# Design review: a minibinder against a LuxR-family regulator

The target was a two-component transcriptional regulator of the LuxR family from an unclassified Pseudonocardia, possibly a single domain of it.

Target sequence: MNQLRLALVDGNTLLRECLAELCDIEPDLRVIGQADGGPAAVALVRRDRPDVVLLDAETADGPVDVLHSLVTAPSAPRVVVLGVHGHTRAVRRLMAAGAHGYVSKRSTRAELLAVVRTVGARSDQVLLALPAIAVHRFGETPRGPLSPREVEVLDLVAQGLSNAQVGARLSICAGTVKRHLTNIYAKFGVHSRTNAINRAAALQIL

Starting minibinder, 73 residues: SSVEELRAAFKEAKDLFKKGKDPKKGLEILKQLHKDAKRESKGNEILWIFALEGIVDGWSKRLPIIEAEKANN

Modelled complex:
Amino acid sequence: MNQLRLALVDGNTLLRECLAELCDIEPDLRVIGQADGGPAAVALVRRDRPDVVLLDAETADGPVDVLHSLVTAPSAPRVVVLGVHGHTRAVRRLMAAGAHGYVSKRSTRAELLAVVRTVGARSDQVLLALPAIAVHRFGETPRGPLSPREVEVLDLVAQGLSNAQVGARLSICAGTVKRHLTNIYAKFGVHSRTNAINRAAALQIL
Amino acid sequence: SSVEELRAAFKEAKDLFKKGKDPKKGLEILKQLHKDAKRESKGNEILWIFALEGIVDGWSKRLPIIEAEKANN
């Protein structure tokens, strides 16, 4: 029986080991290696040459940079990214960087395995397993009235940057960032940073 | 419980089930681990709970086969 040879890349040891067991239950899948970060993942891919890498979207080395390193390797695996929220913009960046599939961490076991199997078959398809509400809205124009600058501010805030860090990235002061956030809150009808991020995800603005 | 306790329980369950010493007890530990993980979840990191659910399902289907194979030996 031909088995898909998987590598798992995630800094969360408990999660990574659970996913390894989840995959190994299947007779057509075999986890041949595990890594906790990008440098180890590149080494693992070069040495063990997996068919598919399951890459955590929240890797400390930045998933786009790690992904680029993996897909440009001589015996490049196909890469399935595993992410928490499945924000449309984040998913688009990962696909543009060469990801062959994306699975939301809210997906079922069956959905995860289907993506891994389809990507491992090396079809020309790219597969996205997202929550049903996110899939429904994936291609829709956001209904929010956010300006392009407000979208930039909110995206950086959603990545965990402080107002000062956002300001540094956009070459504006922290006070201007705060003004943009106040306008975003008003447009969304929310009053907290967390609720604004959640609202933006629900509206597929990010 | 702490993440360290959850990891230890998962390792114990896996050793019992995968090494065949007491696969029924291994499954029972995993089911309890799944319940504990769900109770203590804050809603932000649910993937490992989701993975545990899948492992419980897979081991539940495998256990009767393991026991039937032992009975036939």

The site centred on the target helix running through Thr13 to Ile25, where nonpolar Leu14, Leu15, Cys18 and Leu22 lay beside acidic Glu17 and Glu21. Next to it was a basic stretch from Lys105 to Arg109, mostly loop. The binder met this surface with its first and third helices.

All structures and outcomes here were computed by a model, and none was measured in an experiment. Each mutant was compared with the parent sequence, meaning the best design at that point.

## 1. Gly54Pro

Binder Gly54, in the third helix, only grazed target Leu22, Ile25 and Arg109. With proline there, predicted affinity fell sharply, and the model could not place the binder reliably. Proline lacks a backbone amide hydrogen and probably distorted this interface helix.

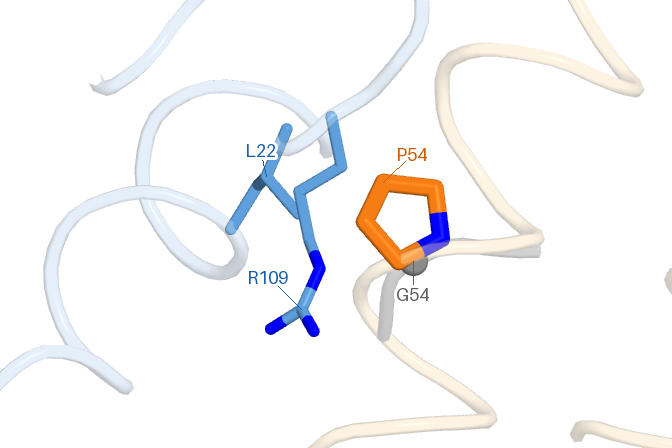
Gly54Pro overlaid on the parent's pose near target Leu22 and Arg109, with the old side chain gray, the new one orange and target residues blue. These views use one predicted model apiece and draw its polar contacts as dashes; some don't hold up in repeat predictions, and the text doesn't count them.

## 2. Arg7Tyr

In the binder's first helix, Arg7 rested against target Thr13 and Leu14. The replacement brought a predicted gain, and this mutant became the parent sequence. Tyr7 kept those contacts and hydrogen-bonded to target Glu17. Elsewhere, binder Leu47 gained a backbone hydrogen bond with target Lys105, and binder Glu53 a salt bridge with target Arg109. An uncharged side chain may suit the surface around Leu14 better than arginine does.

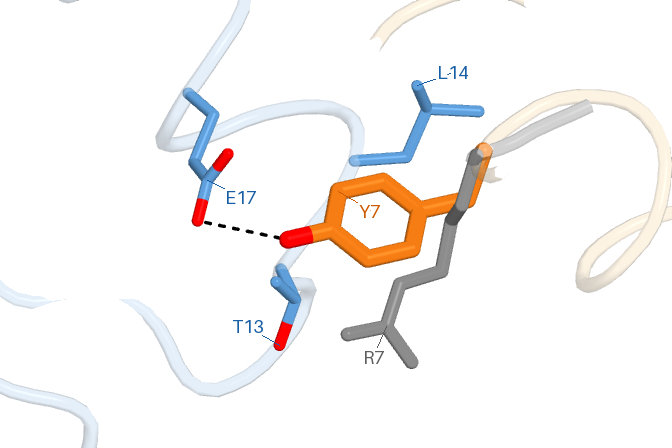
Arg7Tyr beside target Thr13, Leu14 and Glu17.

## 3. Phe10Tyr

Phe10, a turn further along the binder, covered target Leu14, Glu17 and Cys18. The tyrosine mutant was less likely to bind, by the model. Its ring kept the same neighbours and added a hydrogen bond to the Glu17 backbone, which perhaps did not repay the cost of taking a hydroxyl out of water.

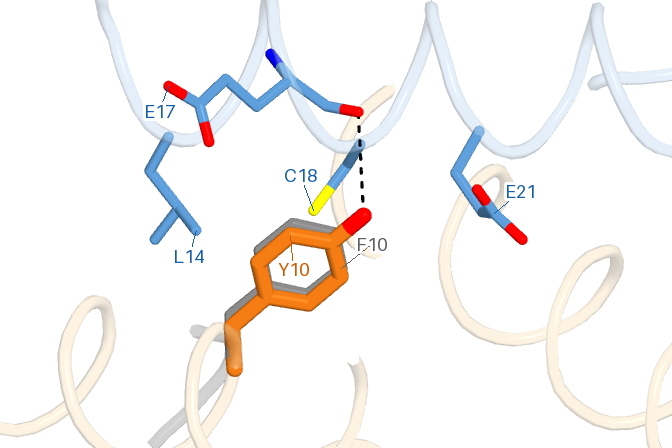
Phe10Tyr with target Leu14, Glu17, Cys18 and Glu21.

## 4. Lys14His/Trp59Arg

Binder Lys14 lay at the fringe of target Glu17 and Glu21, while Trp59, in the third helix, leaned on Glu21 and hydrogen-bonded to it. The pair produced a large predicted loss, leaving no dependable model of the complex. Losing the aromatic ring may have mattered, but the effects of the two replacements could not be separated.

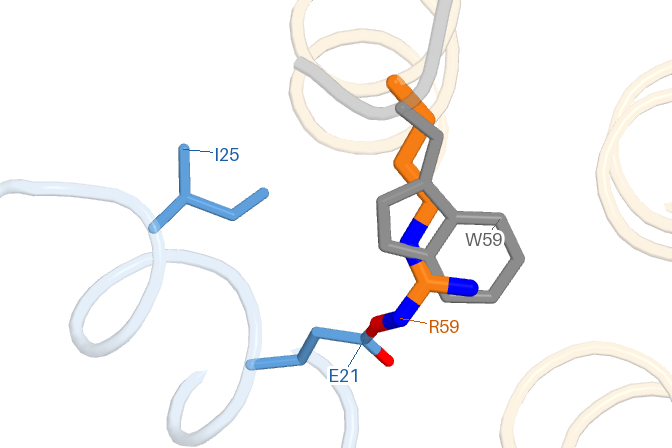
Trp59Arg near target Glu21 and Ile25.

## 5. Leu47Arg/Phe50Tyr

Early in the binder's third helix, Leu47 sat among target Leu19, Leu82, Lys105 and Leu112, and Phe50 lay against target Ser107 and Thr108. Predicted affinity fell. Arg47 left that leucine cluster for target Leu15 and brought its positive charge close to Lys105, while Tyr50 touched target Arg106 and Ser107. Lost nonpolar packing and charge repulsion were plausible causes, though neither replacement was tested alone.

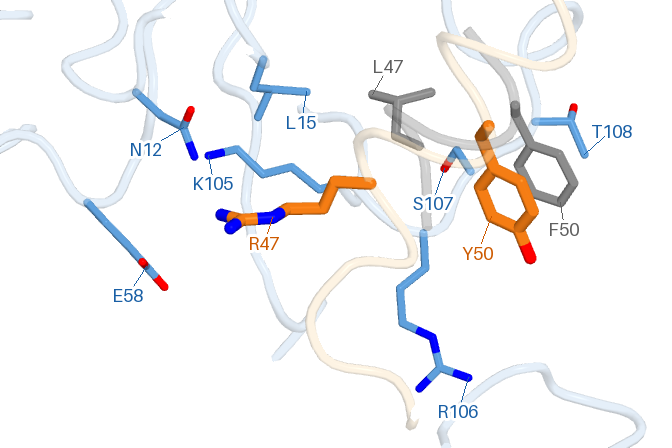
Leu47Arg/Phe50Tyr with target Leu15 and the loop from Lys105 to Thr108.

## 6. Ile46Gln/Ile55Trp

Binder Ile46 touched target Arg106 and shared a backbone hydrogen bond with Lys105. Binder Ile55 nestled among target Cys18, Glu21, Leu22 and Ile25. Together the replacements were expected to reduce affinity greatly, and no trustworthy bound arrangement emerged. Tryptophan may have been too bulky for that space, although Gln46 could also have contributed.

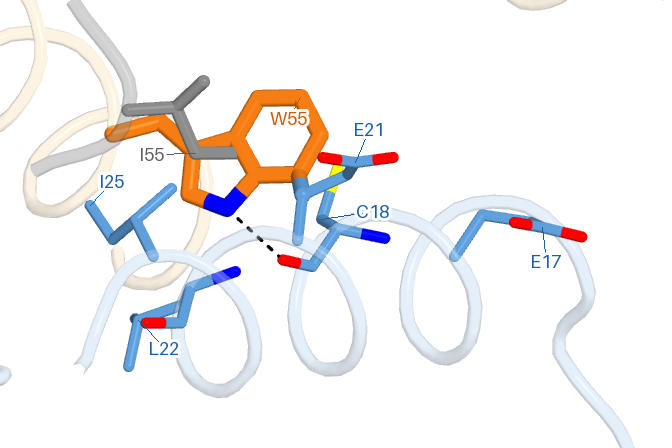
Ile55Trp among target Cys18, Glu21, Leu22 and Ile25.

## 7. Trp48Tyr

Trp48, in the binder's third helix, contacted target Leu14 and Leu15. Predicted affinity rose with tyrosine, which was carried forward alongside Tyr7. The new ring lay against target Leu14 and Cys18, while binder Leu52 eased away from Cys18 and binder Glu53 lost its salt bridge. The smaller ring may have fitted the target helix better, but the contacts alone did not explain the gain.

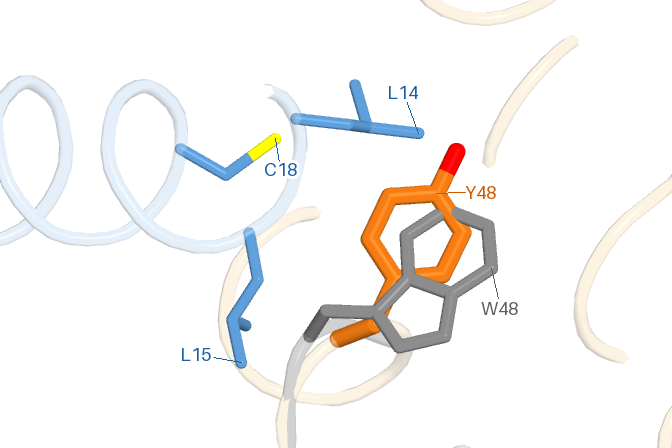
Trp48Tyr beside target Leu14, Leu15 and Cys18.

## 8. Leu6Ala/Phe50Ser

Binder Leu6, in the first helix, touched target Leu14, and Phe50 still lay on target Ser107 and Thr108. Shrinking both gave a predicted gain, so both replacements entered the parent sequence.

Ala6 hardly reached Leu14, whereas Ser50 met target Thr108 and Arg109 and formed hydrogen bonds with the latter, including to its backbone. Binder Asn44 gained a hydrogen bond to target Arg106, and Leu47 a backbone hydrogen bond with target Ser107. A small residue at position 50 may have let the binder settle against the loop, though the credit belonged to the pair.

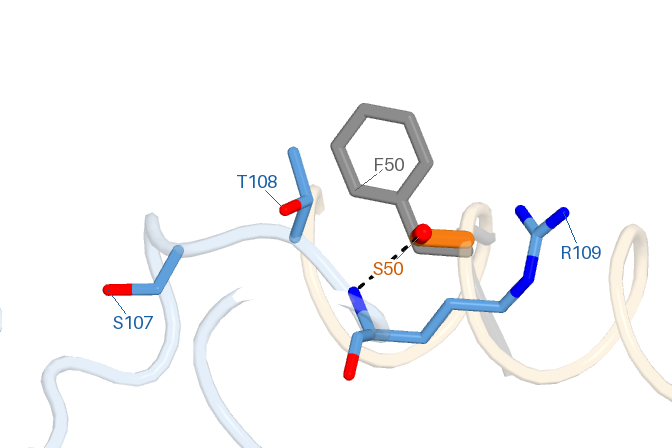
Phe50Ser with target Ser107, Thr108 and Arg109.

## 9. Leu47Glu/Ser50Phe

Binder Leu47 occupied the target's leucine cluster, and Ser50 was hydrogen-bonded to target Arg109. The model rated this mutant less likely to bind. The binder shifted, with Glu47 forming a salt bridge to target Lys105 but also approaching the acidic Asp10. Phe50 moved onto target Leu15, Leu19 and Lys105. The parent's hydrogen bonds to the loop disappeared, which probably outweighed the new contacts.

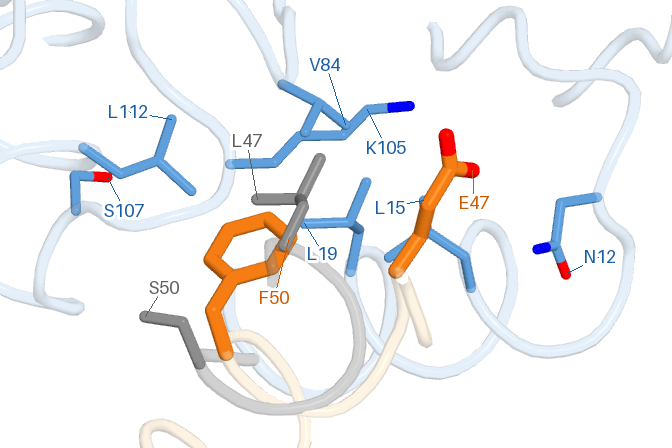
Leu47Glu/Ser50Phe, with the parent overlaid on the mutant's pose, near target Leu15, Leu19, Val84 and Lys105.

## 10. Arg62Phe

Further along the binder's third helix, Arg62 made only glancing contact with target Glu21, Asp24 and Ile25. Predicted affinity was essentially unchanged, and the parent sequence stayed. Phe62 did rest on Ile25, but this position was probably too peripheral to matter much.

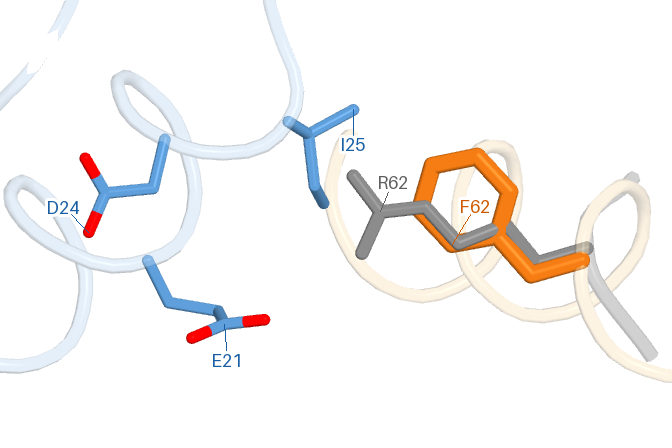
Arg62Phe near target Glu21, Asp24 and Ile25.

## 11. Ile55Phe

Binder Ile55 filled the space between target Cys18, Glu21, Leu22 and Ile25. This single replacement caused a large predicted loss. Phe55 touched the same residues, but binder Trp59 lost its packing and hydrogen bond with Glu21, which now paired with binder Lys14. The rigid ring likely crowded a space better shaped for isoleucine.

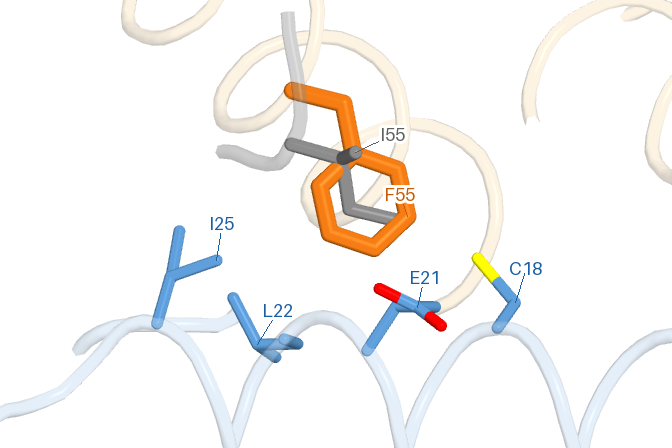
Ile55Phe among target Cys18, Glu21, Leu22 and Ile25.

## 12. Leu52Lys

Leu52, in the binder's third helix, by now only brushed target Cys18. With lysine, the binder was far less likely to bind, by the model, and its placement became uncertain. So slight a contact did not explain the result. One possibility was that the charge disturbed packing between the binder's own helices.

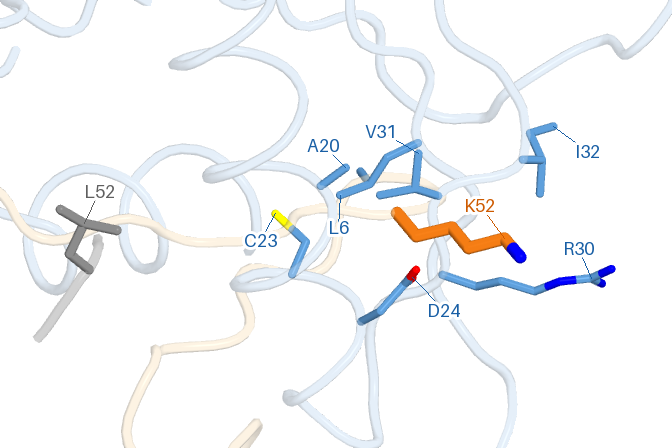
Leu52Lys overlaid on the parent's pose, with target residues including Ala20, Cys23 and Asp24.

## 13. Leu47Phe

Besides sitting among target Leu19, Leu82 and Leu112, binder Leu47 shared backbone hydrogen bonds with target Lys105 and Ser107. Phenylalanine was expected to reduce affinity. It stayed in the cluster and also reached target Leu15, but the Ser107 hydrogen bond was lost, as were those from binder Asn44 to target Arg106 and from the Ser50 backbone to target Arg109. The larger ring may have wedged the binder away from the loop.

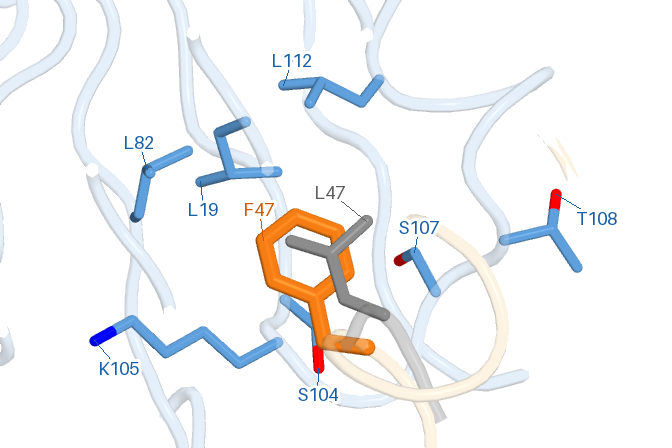
Leu47Phe with target Leu19, Leu82, Lys105, Ser107 and Leu112.

## 14. Phe10Trp/Trp59Tyr

Binder Phe10 lay over target Leu14, Glu17 and Cys18, and Trp59 hydrogen-bonded to target Glu21. Predicted affinity held about level, so neither replacement was kept. Trp10 retained the old contacts, reached Glu21 and hydrogen-bonded to Glu17. Tyr59 preserved the bond to Glu21 and touched target Ile25. Each ring seemed able to stand in for its predecessor, although opposing effects could have cancelled.

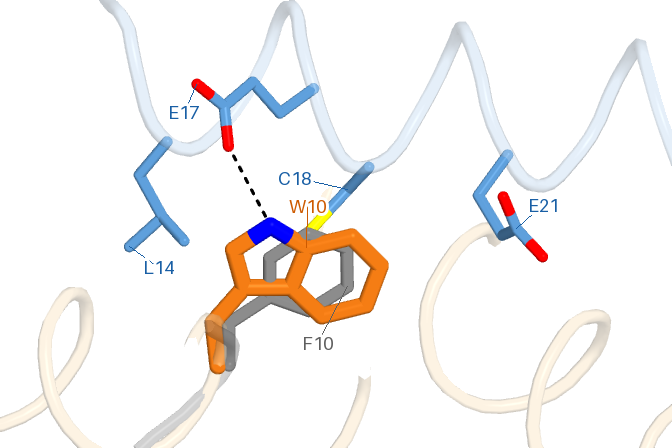
Phe10Trp beside target Leu14, Glu17, Cys18 and Glu21.

## 15. Tyr7Met

Binder Tyr7 contacted target Thr13, Leu14 and Glu17, with a hydrogen bond to the last. Methionine made no clear difference to predicted affinity and was not adopted. It touched only Thr13 and Leu14, suggesting that tyrosine's advantage over arginine owed more to uncharged packing than to the hydrogen bond.

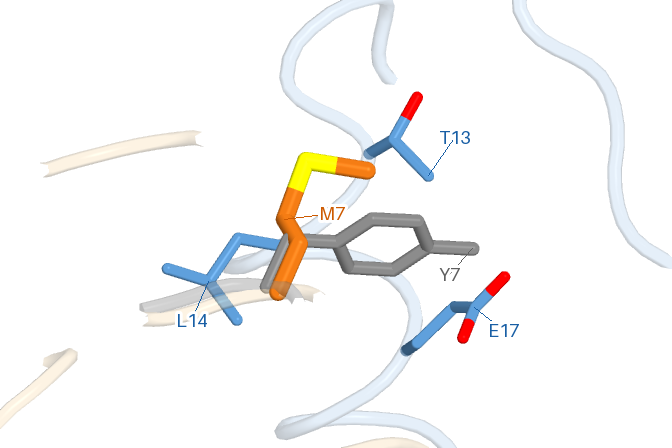
Tyr7Met with target Thr13, Leu14 and Glu17.

## The resulting design

The best design was mutant 8, carrying Leu6Ala/Arg7Tyr/Trp48Tyr/Phe50Ser. It showed a large predicted gain over the start, and its interface was modelled with confidence.

Final sequence: SSVEEAYAAFKEAKDLFKKGKDPKKGLEILKQLHKDAKRESKGNEILYISALEGIVDGWSKRLPIIEAEKANN

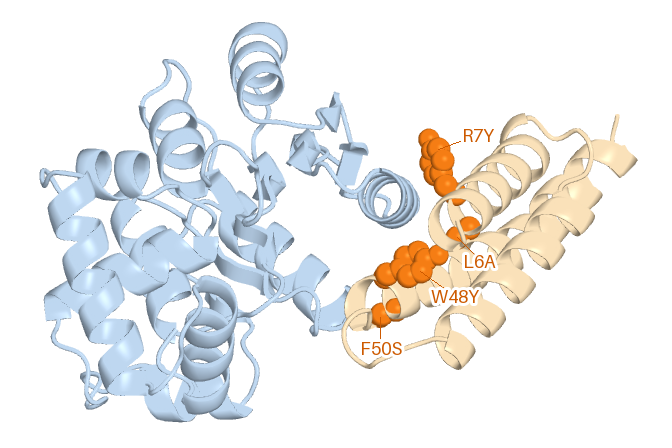
The final complex, with the target pale blue, the binder pale orange and the side chains of Leu6Ala/Arg7Tyr/Trp48Tyr/Phe50Ser as orange spheres.

## What this target wants from a binder

Along the target helix, the predictions favored uncharged packing around Leu14 and Cys18, supplied by tyrosine or methionine at binder position 7, Phe10 and Tyr48. Binder Ile55 suited the space by target Leu22 and Ile25, and an aromatic hydrogen-bond donor at position 59 suited Glu21. Binder Lys11 and Lys18 paired with target Glu17 and Glu21, respectively.

At the target loop, they favored binder Leu47, with its side chain in the leucine cluster and its backbone bonded to Lys105 and Ser107. A small polar residue at position 50, tested together with Ala6, accompanied further hydrogen bonding, while binder Glu53 and Asp57 complemented target Arg109.

The predictions disfavored proline at binder position 54, lysine at 52, tyrosine at 10, and phenylalanine at 47 or 55. Charged residues at 47, tryptophan at 55 and arginine at 59 also looked unfavorable, but were seen only in double mutants. Extra contacts from a larger side chain did not reliably raise predicted affinity, particularly when neighbouring hydrogen bonds were lost.